# Residue substitutions at a modelled nanobody interface with a bacterial toxin

The target was a bacterial toxin, possibly a single domain of a larger protein. The surface covered by the binder, a 126-residue nanobody, comprised helices rich in lysine and arginine, a largely nonpolar patch on the strands, and the surrounding loops. All structures and outcomes were computed, with each verdict resting on an interface score from a structure prediction model rather than on an experiment.

Target sequence: MDYYKWNKEKNERLKTERGISFEQLTMHVERGDLLDIVTHSNQSKYPNQQVLVVEINNYVYLVPFIENENGKFLKTIIPSRKATRNYLGGKNGKNDTR

Starting nanobody: QVQLVESGGGLVQAGGSLRLSCAASGRIDDLYAIGWFRQAQGKEREFVATIALFDGETYYTNSVKGRFTISRDDATNTVYLQMNSLKPEDTAIYYCAAIPLDRADYGTDPRRYSYWGQGTQVTVSS

The predicted pose of the binder on its target:
Amino acid sequence: MDYYKWNKEKNERLKTERGISFEQLTMHVERGDLLDIVTHSNQSKYPNQQVLVVEINNYVYLVPFIENENGKFLKTIIPSRKATRNYLGGKNGKNDTR
Amino acid sequence: QVQLVESGGGLVQAGGSLRLSCAASGRIDDLYAIGWFRQAQGKEREFVATIALFDGETYYTNSVKGRFTISRDDATNTVYLQMNSLKPEDTAIYYCAAIPLDRADYGTDPRRYSYWGQGTQVTVSS
């Protein structure tokens, strides 16, 4: 069973600014909406970080995290038009043509 | 909370090149994308190019595709617009602008950009 942690103040900003939360994201992971786990594309700024690739309501979110002995510390939730096209475009066809 | 400072504008002959820089500071971890707009005398501000900061995806207006390249240096939090094969119609004030994460959407609409620089003049002489 994975153990998730996050900064509480960051989570409140995500709720207020975006209407999304780490609780919502982890619920989707537990429901089987985790599409992939990849290495962070920016290793110069974020060395040794990994990224959860999570589908929520037909859109893909990227969640950078650091893993240690106590679980996964989630850093933020980033909506990704590119990842939505790459991971979901074959299923939905034209969803990301905008 | 985010400040954008443009530089690199100037006077250049048609066919020449310029590289614009946009230095970002402040709460830059809350940004989704940084892009460029331009405004010629007597015209509306128009989208030029944008880059998504997390995965590097780029978008260009059609009139600059193949001539302009937007890029990012993560170490300095600076976004560049390399402008090649410049034409007199590229003459404008060029503005750097940023989309916050709470408005993360496909960003060609200036109303999506919450932070703006003061602009840098690019003049392309014939």

Residues are numbered sequentially along each chain, without an antibody numbering scheme. Each step made one edit to the nanobody and was compared with the baseline, the best design up to that point.

## CDR1 beside the target's lysine loop

Step 1, D29->N, greatly reduced predicted binding. The aspartate in CDR1 had formed a salt bridge with target K45, whereas the variant could not be placed with confidence. Asparagine is similar in size but neutral, suggesting that the charge mattered.

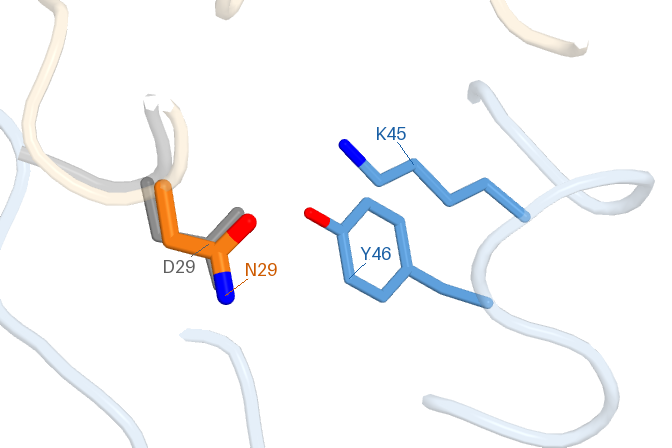
D29->N overlaid on the earlier pose near target K45 and Y46, with the old side chain gray, the new one orange and target residues blue, as in all close-ups. In every panel, a dashed line is a polar contact in that particular model; the discussion ignores those that don't recur across predictions.

## CDR2 and the nonpolar patch

In step 2, F54->Y was inferior by the score. The phenylalanine had nestled against target H40, V51, L62, P64 and I78, with its backbone hydrogen-bonded to S41. Tyrosine gave no reliable pose, perhaps because its hydroxyl was hard to accommodate in these mostly nonpolar surroundings.

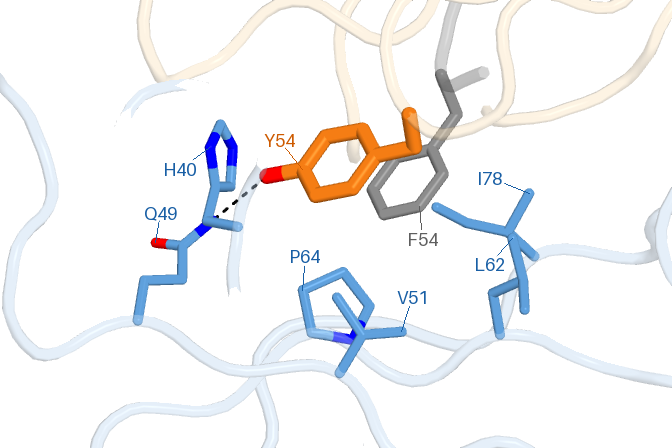
F54->Y with target H40, Q49, V51, L62, P64 and I78.

Step 3 tested F54->Q, and the predicted effect was strongly negative. No dependable binding arrangement emerged. A flexible, polar amide was probably a poor replacement for a ring that had covered hydrophobic side chains.

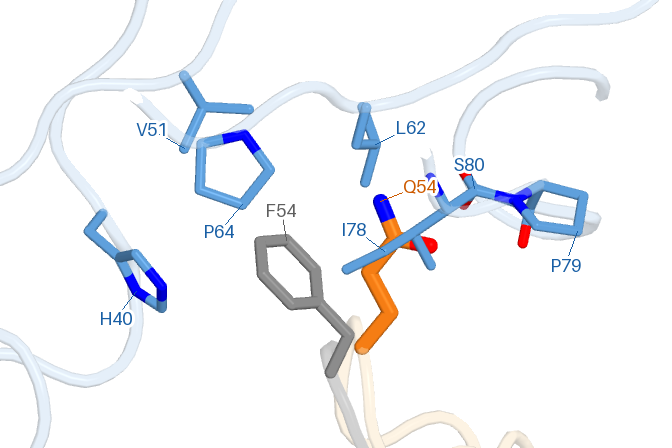
F54->Q overlaid on the earlier pose, with target H40, V51, L62, P64 and I78 to S80.

With F54->M in step 4, predicted binding was reduced, and the pose was again uncertain. Methionine is hydrophobic but lacks a flat, rigid ring. Together, the three substitutions suggested that the patch favored both the shape and the nonpolar character of phenylalanine.

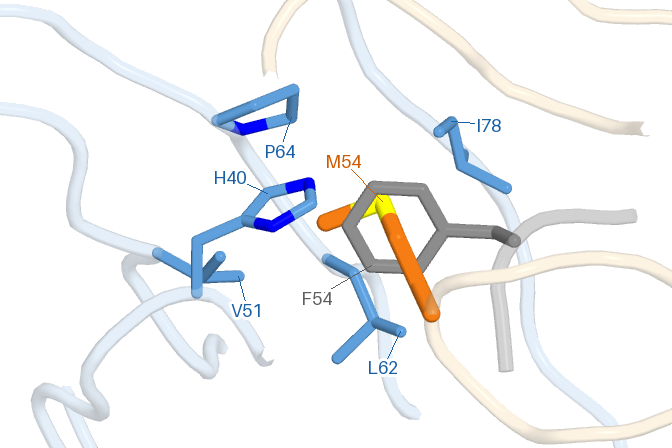
F54->M with target H40, V51, L62, P64 and I78.

Step 5, D55->E, had a negative predicted effect. The aspartate had hydrogen-bonded to target S80 and rested against K82, while the glutamate variant had no well-defined placement. Since the charge was conserved, the extra methylene may have carried the carboxylate past its partner.

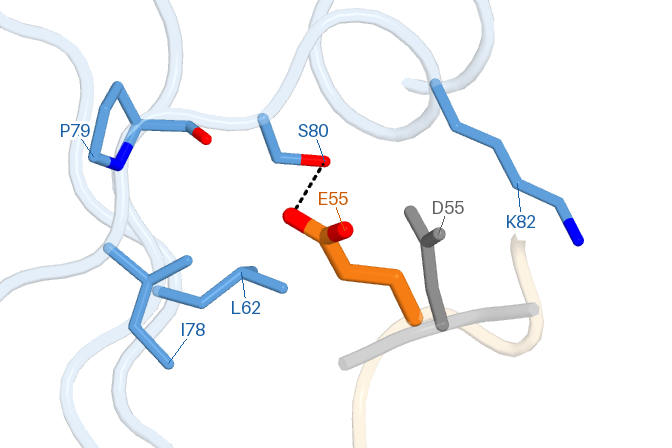
D55->E with target L62, I78, P79, S80 and K82.

## CDR3 and the target's arginines

Y106->W, in step 6, left predicted binding essentially unchanged. Tyrosine had lain against target R81 and R98, and tryptophan retained only the R81 contact. Either aromatic ring can pack against arginine, and the larger one offered no evident advantage. The starting design remained the baseline.

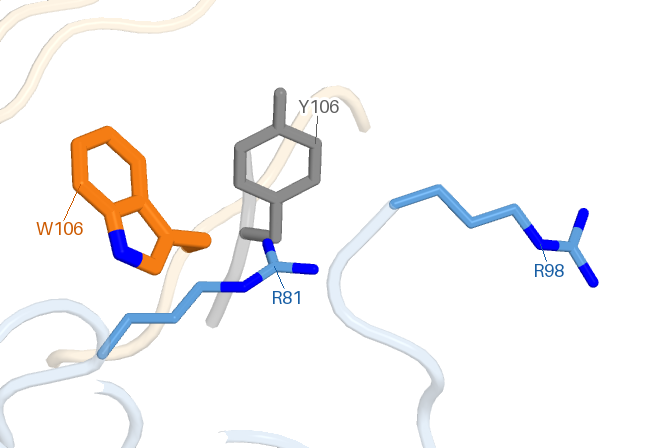
Y106->W with target R81 and R98.

In step 7, L101->G reduced predicted binding. Leucine had made a backbone hydrogen bond to target R18, and the variant's position could not be established. Glycine could in principle make the same bond, so the contacts did not explain the result. Added loop flexibility was one possible cause.

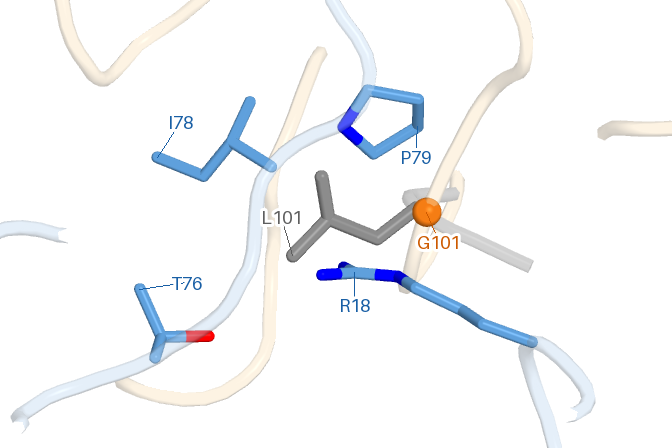
L101->G with target R18, T76, I78 and P79.

## CDR1 and the N-terminal helix

Step 8 introduced L31->D, and predicted binding was greatly improved. Leucine had made no consistent contact with the target. Aspartate formed salt bridges with target K10 and R18, hydrogen-bonded to T76, and packed against R18 and T76.

The pose also shifted. Nanobody D29 now paired with target K10 and R13, and D30 hydrogen-bonded to target Y46. Three packing contacts disappeared: nanobody Y32 with target P79, D55 with K82, and D102 with E17. The gain probably came from matching three consecutive aspartates to a basic part of the target. This variant became the baseline.

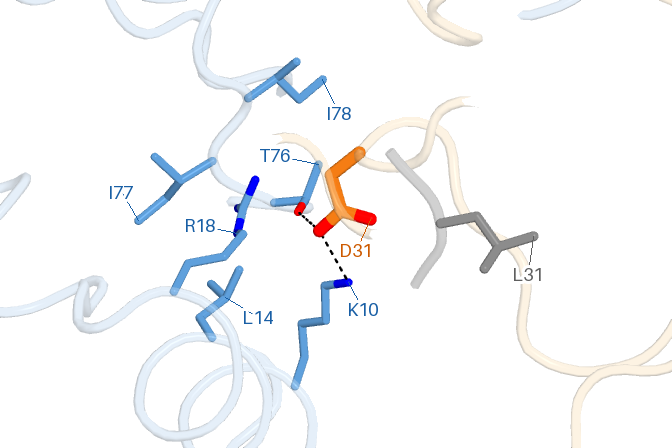
L31->D, with the old binder overlaid on the new pose, near target K10, L14, R18 and T76 to I78.

## The edge of CDR2

In step 9, T58->R proved inferior by the score. Threonine had only grazed target R81, and arginine found no lasting partner. An added positive charge may have been unfavorable near this basic surface, although no contact demonstrated repulsion.

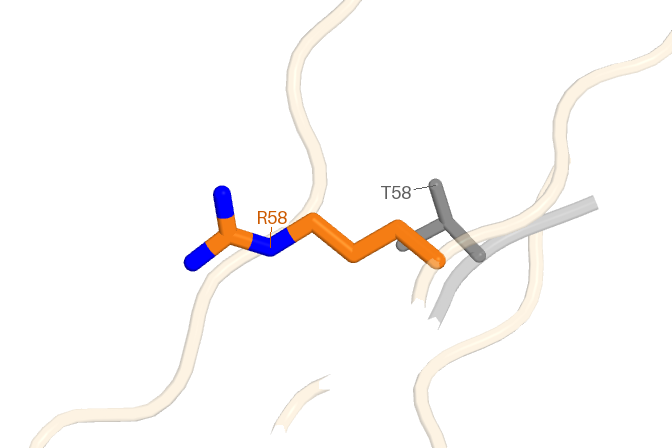
T58->R, with no target residue close enough to be drawn.

## Charge and hydrogen bonds in CDR1 and CDR2

Step 10, D31->A, reduced predicted binding. The salt bridges to target K10 and R18 and the hydrogen bond to T76 gave way to a backbone hydrogen bond with R18. Elsewhere, nanobody D29 lost its bridge to target R13, and D74 and L101 lost hydrogen bonds to N42 and R18, respectively. Because both alanine and leucine ranked below aspartate, the benefit appeared to require the carboxylate and not merely removal of the leucine's bulk.

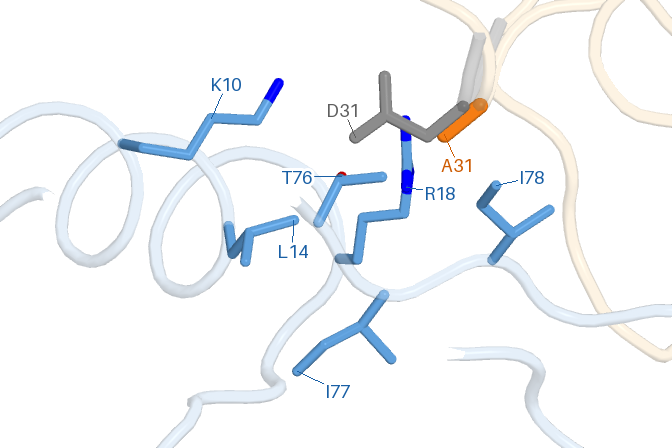
D31->A with target K10, L14, R18 and T76 to I78.

For D55->S in step 11, the predicted effect was negative. In this baseline, aspartate hydrogen-bonded to target S80 and, through its backbone, to K82. Serine held neither contact, possibly because its short, neutral side chain was a poorer partner for S80.

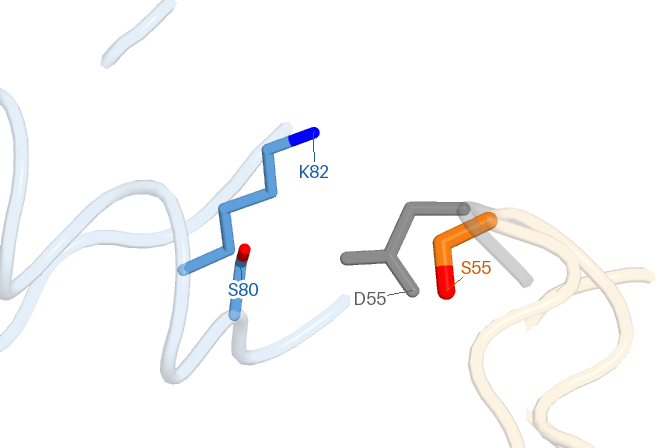
D55->S with target S80 and K82.

Step 12 applied D29->N to the current baseline, and predicted binding was reduced. Salt bridges with target K10 and R13 dwindled to a marginal contact with K10, and nanobody F54 lost its packing against target P64. The aspartate's partners had changed since step 1, yet its charge appeared useful in both poses.

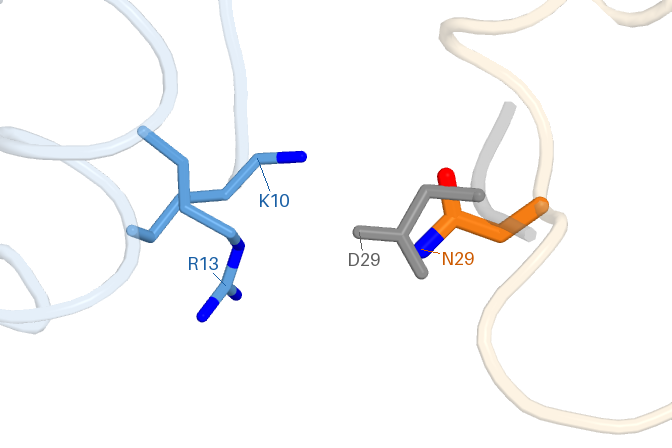
D29->N with target K10 and R13.

D55->Q, in step 13, was inferior by the score. Glutamine still hydrogen-bonded to target S80 and added packing against L62, but lacked the backbone bond to K82. A hydrogen bond to S80 was therefore apparently insufficient on its own.

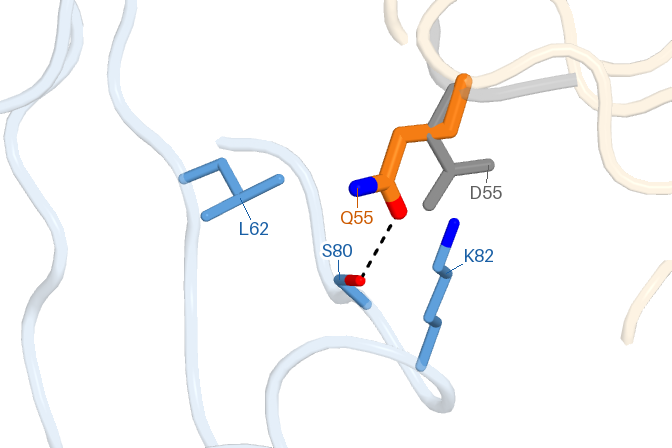
D55->Q with target L62, S80 and K82.

Step 14 tested D55->Y, which reduced predicted binding. The ring leaned against target L62 and I78 and its hydroxyl reached the backbone of P79, but the bonds to S80 and K82 were lost. Across all four replacements, the position seemed to favor short reach combined with negative charge, which only aspartate supplied.

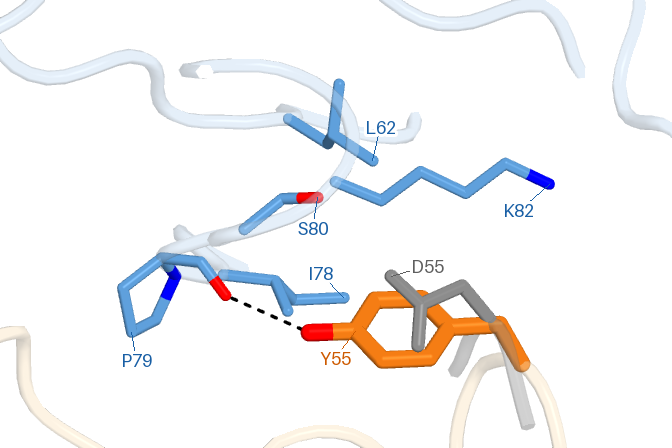
D55->Y with target L62, I78, P79, S80 and K82.

## CDR3 across the helix and strands

In step 15, P100->D had a strongly negative predicted effect. Proline had rested on target E17 and R18. Aspartate formed salt bridges with R13 and R18 but sat close to the like-charged E17, and nanobody D29 lost its own bridge to R13. Repulsion, competition for R13 and loss of proline's backbone constraint may all have contributed. New salt bridges thus did not guarantee a better interface.

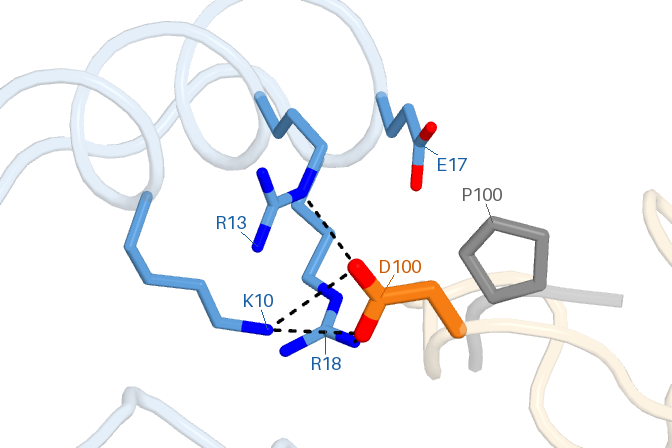
P100->D with target K10, R13, E17 and R18.

With A104->G in step 16, predicted binding was improved. Alanine had no persistent target contact in this baseline, whereas glycine made a backbone hydrogen bond to target Y59. Nanobody D105 also gained a backbone bond to target R81, and Y106 gained packing against R98. Removing the methyl group may have let CDR3 adopt a closer-fitting conformation. The edit was retained.

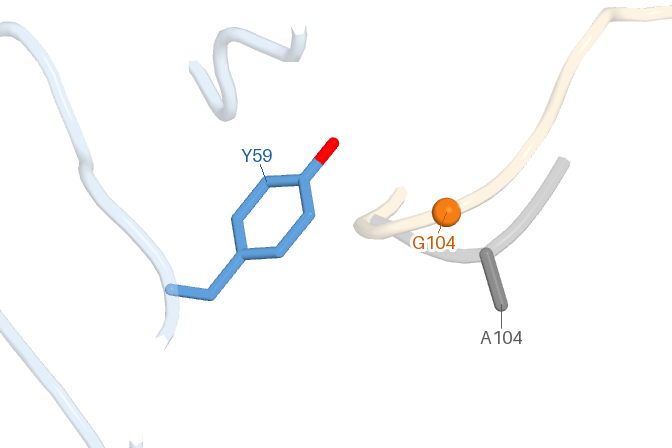
A104->G with target Y59.

## Overall design and target preferences

The best design carried L31->D and A104->G. It was far superior to the starting nanobody by the score, although its modelled interface was only moderately confident.

Final nanobody: QVQLVESGGGLVQAGGSLRLSCAASGRIDDDYAIGWFRQAQGKEREFVATIALFDGETYYTNSVKGRFTISRDDATNTVYLQMNSLKPEDTAIYYCAAIPLDRGDYGTDPRRYSYWGQGTQVTVSS

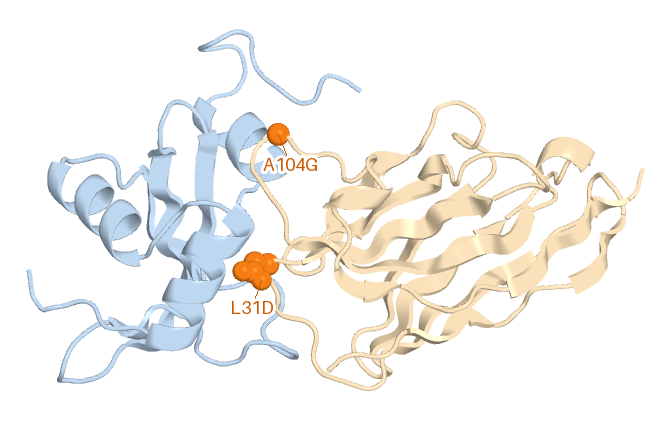
The final complex, with the target pale blue, the nanobody pale orange and the side chains that differ from the start shown as orange spheres.

The predictions favored an acidic CDR1, with nanobody D29 facing target K10 and R13, and D31 engaging K10, R18 and T76. In CDR2, they favored phenylalanine at 54 for the patch around target V51, L62, P64 and I78, and aspartate at 55 beside S80 and K82. Nanobody E57 also bridged to target R81 and R85 in the final model, but was never varied.

In CDR3, the preferred residues were proline at 100 against target E17, leucine at 101 by R18 and P79, and glycine at 104 next to Y59. Tyrosine and tryptophan at 106, against target R81, were comparable in the starting design.

The predictions argued against neutralizing the aspartates at 29, 31 or 55, lengthening the side chain at 55, putting polar or flexible residues at 54, or placing arginine at 58. Glycine and added negative charge each helped only at a particular site: glycine was disfavored at 101, as was aspartate at 100, where the otherwise basic helix presented E17.